Minibinder replacements against an NTP pyrophosphohydrolase

The binder covers a mostly helical surface of an NTP pyrophosphohydrolase from unclassified Caudoviricetes, where leucine, isoleucine and methionine side chains lie among charged and polar ones. All structures and outcomes here are model predictions, not experimental measurements.

Target sequence: MQLDEYQKLANEFATKDLPDDYAFTNGASEMGETMGKFAKYQRKFCMSLIDSIARCRNPKTGADLNLNQDVKKELGDELWQLQRKATVCGFSLNDLAKSNIDKLIDRAERNLICGEGDNR

Starting binder, 70 residues: SEEEEFEKKVKIIAENVDFLLEDKEGFLDIYLLITLTIIEGIPFSPSLEKIIDKFGKIVASGEHEKILSQ

Backbone model:
Amino acid sequence: MQLDEYQKLANEFATKDLPDDYAFTNGASEMGETMGKFAKYQRKFCMSLIDSIARCRNPKTGADLNLNQDVKKELGDELWQLQRKATVCGFSLNDLAKSNIDKLIDRAERNLICGEGDNR
Amino acid sequence: SEEEEFEKKVKIIAENVDFLLEDKEGFLDIYLLITLTIIEGIPFSPSLEKIIDKFGKIVASGEHEKILSQ
């Protein structure tokens, strides 16, 4: 499902019981929860993040299935909160995704320019 | 194509990933990139793998707590 399709569907639920400003008061803590689930799994099984994501995508053990379920819940909560903020501010999720990548590119290009022209 | 444009941009990000991960703003932007890659089910190119590996080592070591406290 594309991000903009998700945003449209999710907003049908959000208009039932929640005011527009709720997204900014409720969602601040969710970023750390997904990171925490991956970090705990990595430490317990001595795995890289990329291998941990692969196990999350294709669970092979009961611990992998628990990781999959935990990450699904936490990442889903993060995504819902992000779409609420985007919607309240009038942004599509696809535009935010493009903007994030462009921002990273801009910062990377400034580093290359500054590194070459930094009083050197 | 959109896929080729995405890979070109990801290559640039990967080539500069150590710099981008130095501060809170860049670290969180990389986190968002990785998060969206997972959500969309995007296959991991070598460039994406490098970004994820560098980011993951910072998280596994706990160093991300220092970066986020900036």

Each round makes its replacements in the running best, which is initially this starting binder.

Round 1. The p.Leu28Phe, p.Phe55Asp variant's predicted affinity sinks far below the running best. Leu28 in binder helix 2 lies against target Met31, and Phe55 in helix 3 against target Met35 and Leu49. The variant cannot be placed reliably. A carboxylate among these nonpolar side chains is plausibly costly, though the replacements are not tested separately.

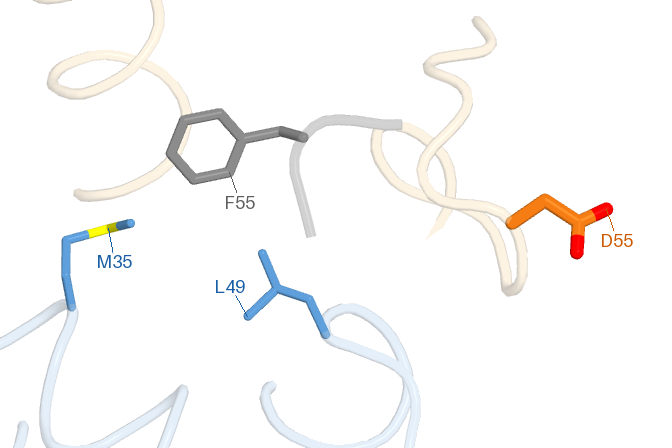
Binder p.Phe55Asp, overlaid on the earlier pose near target Met35 and Leu49, with the old side chain gray, the new one orange and target residues blue. Dashes in these pictures mark polar contacts in a single prediction; the discussion ignores those that don't recur across predictions.

Round 2. Were the binder to take on p.Leu20Tyr and p.Ile30Leu, the expected result would be essentially unchanged binding. In helix 1, Leu20 touches target Leu104, Arg107 and Ala108; tyrosine keeps only Leu104 but hydrogen-bonds to its backbone, perhaps an even trade. Position 30 in helix 2 meets target Leu104 with either side chain. Neither replacement is kept.

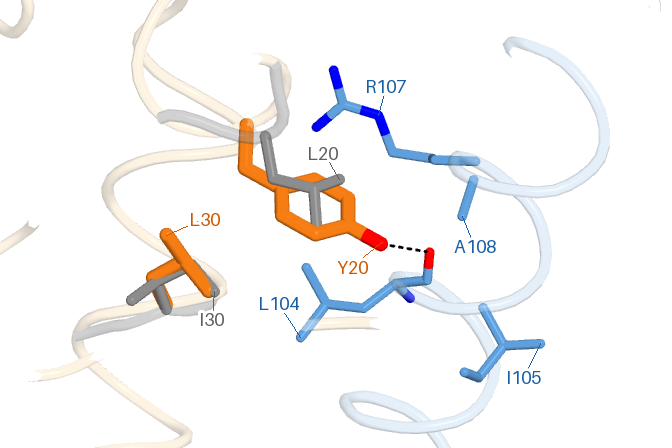
Binder p.Leu20Tyr and p.Ile30Leu beside target Leu104, Arg107 and Ala108.

Round 3. With p.Phe6Val and p.Asp29Trp assessed, the binder is predicted to underperform the running best. In helix 1, valine hardly reaches target Ile101, which Phe6 covers. In helix 2, Trp29 stays against target Lys103 and Leu104 but lacks aspartate's salt bridge to Lys103 and backbone hydrogen bond to target Asn100. Either position could explain the decline.

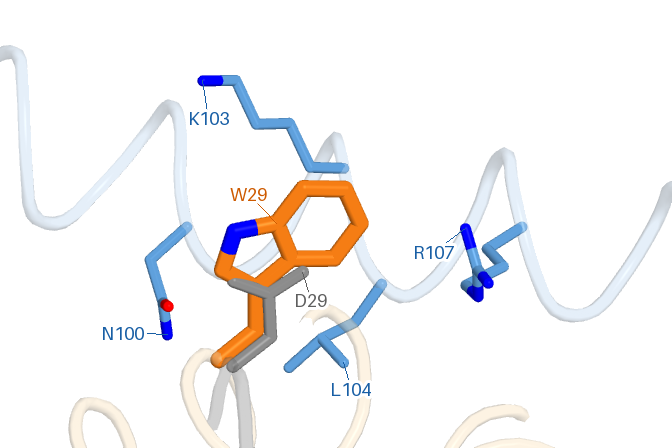
Binder p.Asp29Trp beside target Asn100, Lys103 and Leu104.

Round 4. The p.Asp29Leu, p.Gly41Trp variant is modelled to bind the target worse. Leu29 keeps the backbone bond to target Asn100, but the salt bridge to target Lys103 disappears again, suggesting that the charge is useful. In the loop, Gly41 grazes target Arg57, whereas Trp41 leans on target Leu3, and binder Ile42 loses its backbone bond to that arginine.

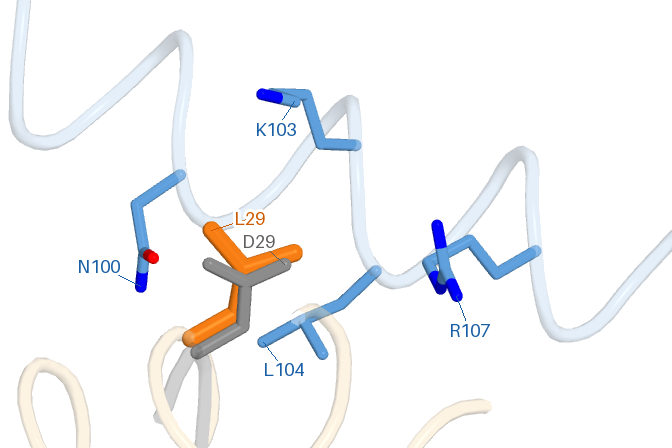
Binder p.Asp29Leu beside target Asn100, Lys103 and Leu104.

Round 5. The p.Lys9Gln, p.Ile13Phe variant's computed affinity falls far below the running best. In helix 1, Lys9 lies along target Ile101 and Ile105 and pairs with target Asp102, while Ile13 meets target Leu104 and Ile105. No dependable arrangement emerges for the variant. Glutamine cannot form the salt bridge, and phenylalanine may crowd the facing helix.

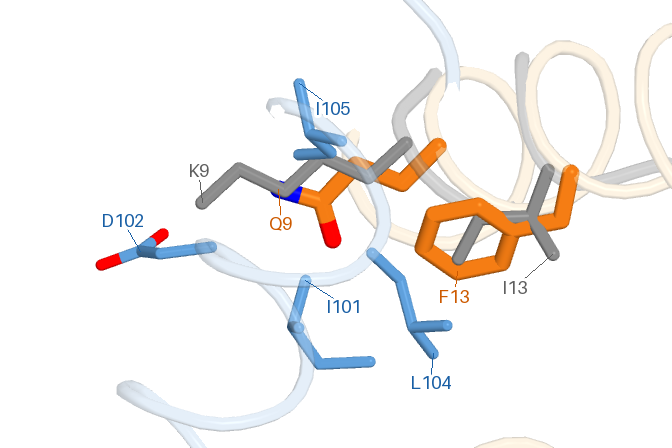
Binder p.Lys9Gln and p.Ile13Phe near target Ile101, Asp102, Leu104 and Ile105.

Round 6. Were the binder to take on p.Phe44Ile and p.Ile52His, the predicted result would be a large loss of binding. Loop residue Phe44 spans target Ile50, Ile53 and Arg57; isoleucine only brushes the arginine. In helix 3, histidine at 52 exchanges target Leu49 and Ile50 for Ile53. Poorer coverage of this hydrophobic patch is the likely cost.

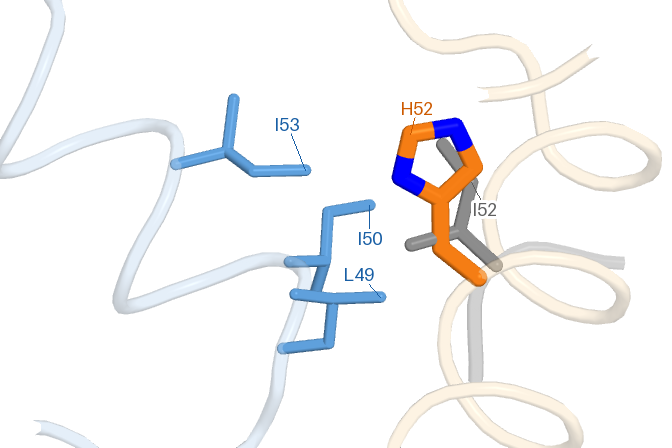
Binder p.Ile52His beside target Leu49, Ile50 and Ile53.

Round 7. With p.Ile13Val and p.Gly41Asn assessed, the modelled binder performs like the running best. The shorter Val13 retains target Leu104 but loses Ile105, while Asn41 turns a glancing contact with target Arg57 into a hydrogen bond. These effects may cancel, or both may be small. The starting binder remains the running best.

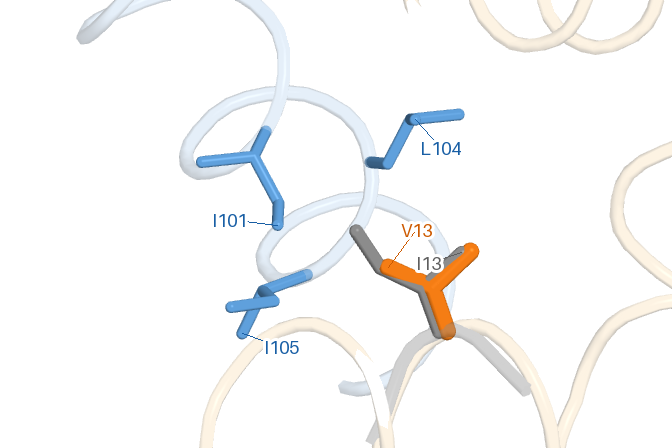
Binder p.Ile13Val beside target Ile101, Leu104 and Ile105.

Round 8. The p.Tyr31His, p.Phe55Pro variant is predicted to bind the target far worse. Tyr31 in helix 2 touches target Met31 and Met35 and hydrogen-bonds to target Glu78; histidine here keeps only Met35. Pro55 gives up phenylalanine's contacts with target Met35 and Leu49 and, lacking a backbone amide hydrogen, may distort helix 3.

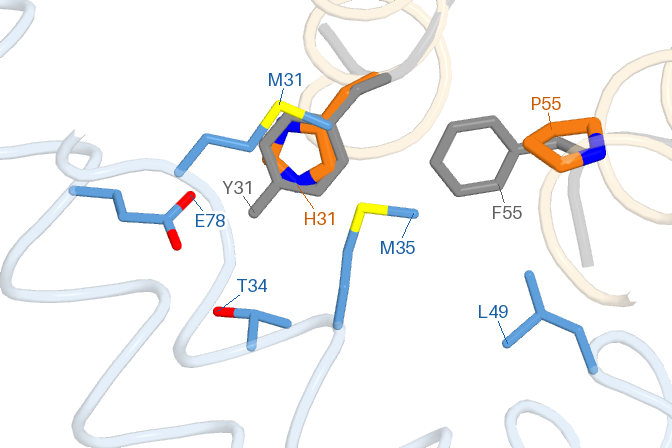
Binder p.Tyr31His and p.Phe55Pro near target Met31, Met35, Leu49 and Glu78.

Round 9. The p.Gly26Arg, p.Leu36Phe variant's predicted affinity rises above the running best. Both sites are in helix 2. Leu36 touches target Ala97, and phenylalanine also reaches target Leu3 and Leu82, plausibly filling hydrophobic space. Arg26 rests against target Arg107, which glycine only skims, despite their like charges; binder Asp23 and Glu25 lose their salt bridges to that residue. Both replacements are carried forward, their separate contributions unknown.

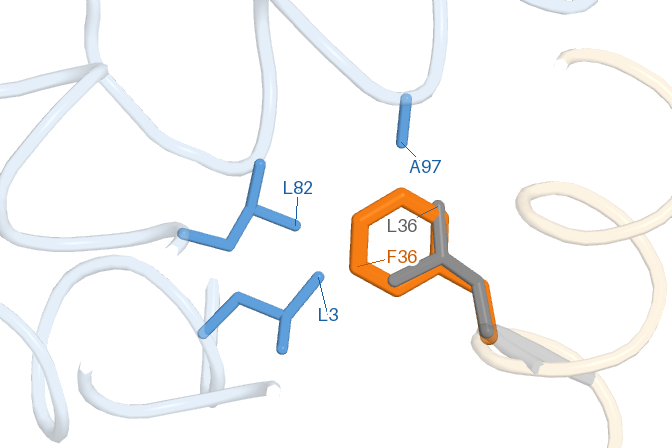
Binder p.Leu36Phe beside target Leu3, Leu82 and Ala97.

Round 10. Were the binder to take on p.Ile39Trp and p.Asp53Met, a large loss of binding would be expected. Ile39 in helix 2 sits against target Leu75 and Leu79, while Asp53 in helix 3 scarcely meets target Ser48 and Ile50. The variant's placement is uncertain, but tryptophan may be too bulky for the space isoleucine occupies.

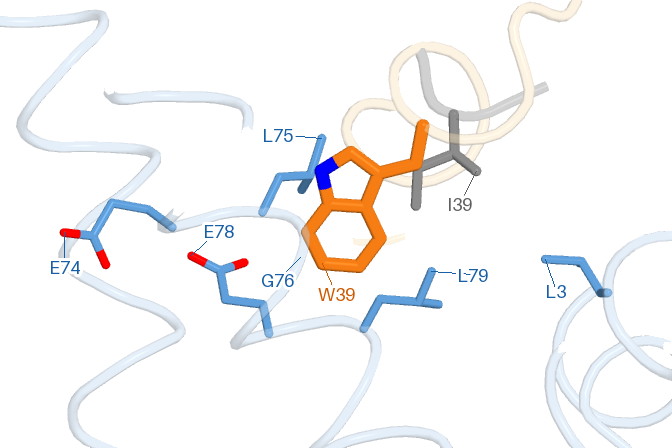
Binder p.Ile39Trp, overlaid on the earlier pose near target Leu75, Glu78 and Leu79.

Round 11. With p.Arg26Ala and p.Glu40Lys assessed, the binder is computed to underperform the running best. Ala26 loses contact with target Arg107, although binder Asp23 regains its salt bridge there. Position 40 in helix 2 touches target Leu3 with either charge. The lost arginine packing, the charge reversal or both could be responsible.

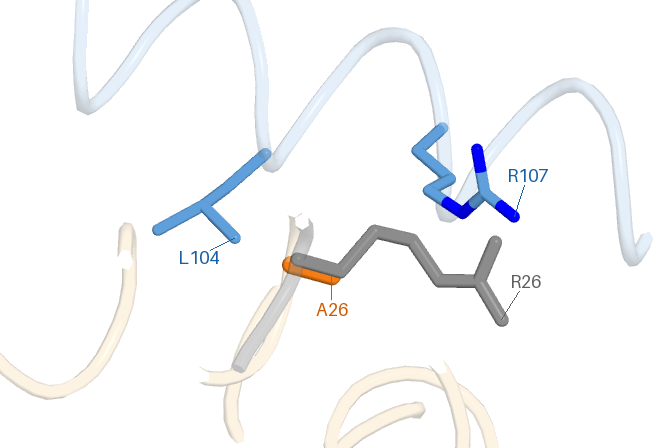
Binder p.Arg26Ala beside target Leu104 and Arg107.

Round 12. The p.Leu20His, p.Gly56Trp variant is expected to bind the target far worse. Leu20 offers nonpolar contact to target Leu104, Arg107 and Ala108, and Gly56 in helix 3 makes a backbone hydrogen bond to target Gln42. The variant yields no trustworthy complex. Since position 20 accepts a ring in round 2, histidine's polarity or crowding by Trp56 seems likelier than bulk at 20.

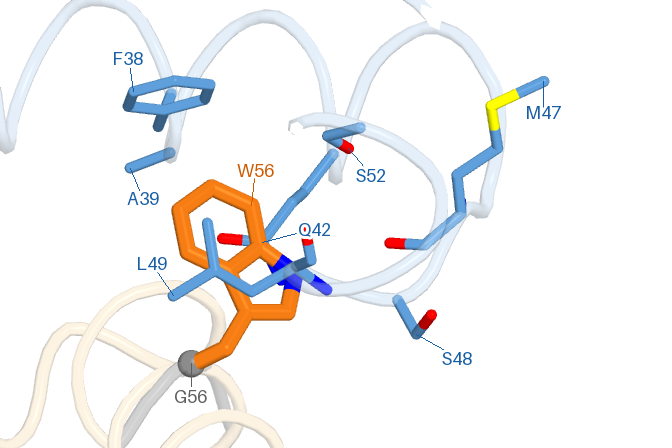
Binder p.Gly56Trp, overlaid on the earlier pose near target Phe38, Gln42 and Leu49.

Round 13. The p.Asn16Ser, p.Glu49Gln variant's modelled affinity sinks below the running best. In helix 1, Asn16 touches target Ala108 and Leu112; serine leaves Leu112 but hydrogen-bonds to target Asn111 and the Ala108 backbone. Position 49 in helix 3 stays against target Ile50. These contacts do not explain the decline.

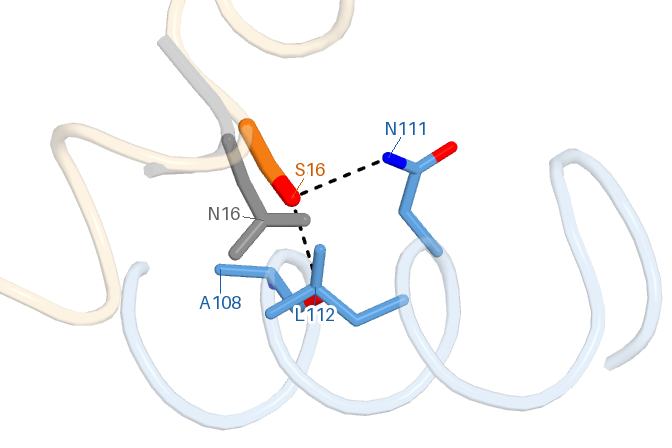
Binder p.Asn16Ser beside target Ala108, Asn111 and Leu112.

Round 14. Were the binder to take on p.Val59Ile and p.Ala60Ser, the predicted result would be improved binding. These helix 3 positions keep their partners: target Met35 and Ala39 for 59, and target Gln42 and Arg43 for 60. Isoleucine may fit more snugly, though the local contacts show no clear cause. Elsewhere, binder Phe19 reaches target Arg107 and binder Arg26 reaches target Leu104. Both replacements are kept.

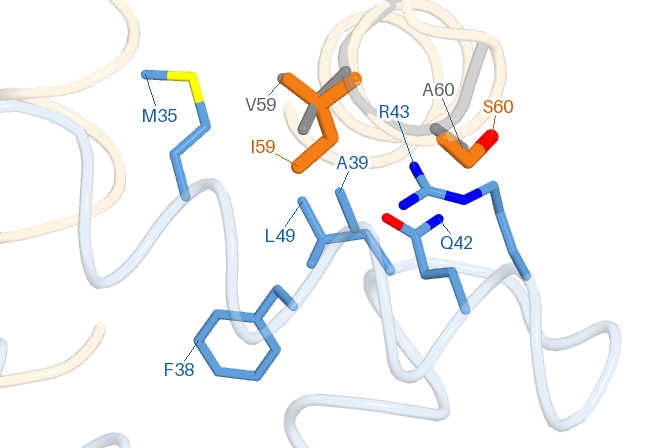
Binder p.Val59Ile and p.Ala60Ser near target Met35, Ala39, Gln42 and Arg43.

Round 15. With p.Leu28Gln and p.Tyr31His assessed, the binder is predicted to outperform the running best. Leu28 by now has no stable partner, and glutamine only grazes target Glu30. His31 keeps target Met31 and Met35, trading tyrosine's hydrogen bond to target Glu78 for one to the Met31 backbone. Binder Ile34 also gains target Met35. Both replacements are carried forward, which points toward Pro55 as the problem in round 8, although the backgrounds differ.

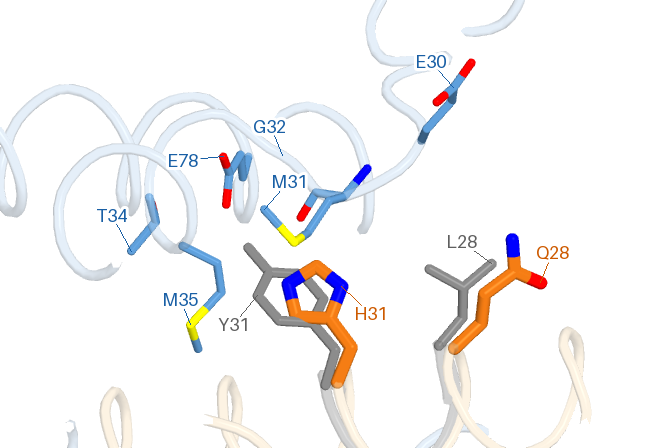
Binder p.Leu28Gln and p.Tyr31His near target Glu30, Met31, Met35 and Glu78.

Round 16. The p.Asn16His, p.Gly56Ala variant is computed to bind the target far worse. His16 retains target Ala108 but lacks the hydrogen bond that Asn16 now makes to target Asn111. Ala56 touches target Leu49 instead of bonding to target Gln42, while binder Ile59 and Ser60 lose packing against target Met35, Ala39 and Gln42. Even a methyl group may push helix 3 away, consistent with round 12.

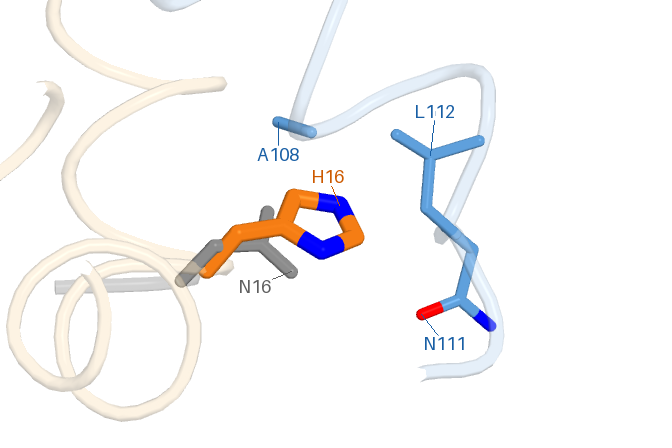
Binder p.Asn16His beside target Ala108, Asn111 and Leu112.

The overall best is the round 15 design, predicted to bind far better than the start through a confidently modelled interface. It carries p.Gly26Arg, p.Leu28Gln, p.Tyr31His, p.Leu36Phe, p.Val59Ile and p.Ala60Ser.

Final sequence: SEEEEFEKKVKIIAENVDFLLEDKERFQDIHLLITFTIIEGIPFSPSLEKIIDKFGKIISSGEHEKILSQ

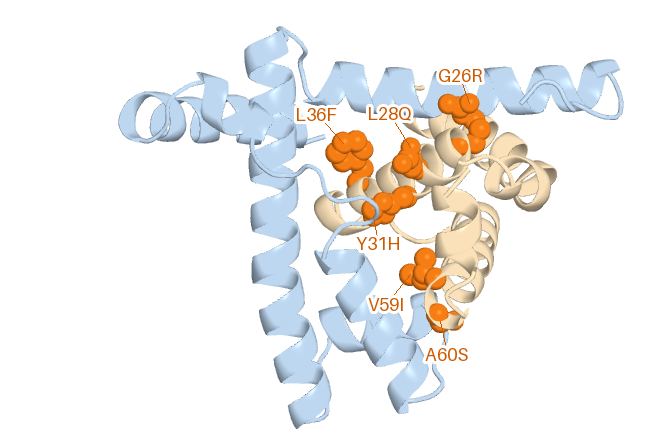
The whole final complex, with the target pale blue, the binder pale orange and side chains that differ from the start as orange spheres.

The predictions favor broad hydrophobic coverage, though paired replacements make each positional preference an inference. Binder Phe6, Ile13, Leu20 and Ile30 cover the target helix bearing Ile101, Leu104 and Ile105. Binder Phe36 and Ile39 meet the target's leucine cluster, Phe44 and Ile52 cover its Leu49 to Ile53 patch, and His31, Phe55 and Ile59 surround its Met35. Among polar binder residues, the favored design has Lys9 and Asp29 opposite complementary charges, Asn16 as a hydrogen-bonding partner and the long Arg26 for packing.

Modest aliphatic changes at binder positions 13 and 30 appear tolerated. The predictions argue against enlarging Gly56, placing tryptophan at 39, putting aspartate or proline at 55, shrinking Phe6 or Phe44, and removing the charges at 9 and 29.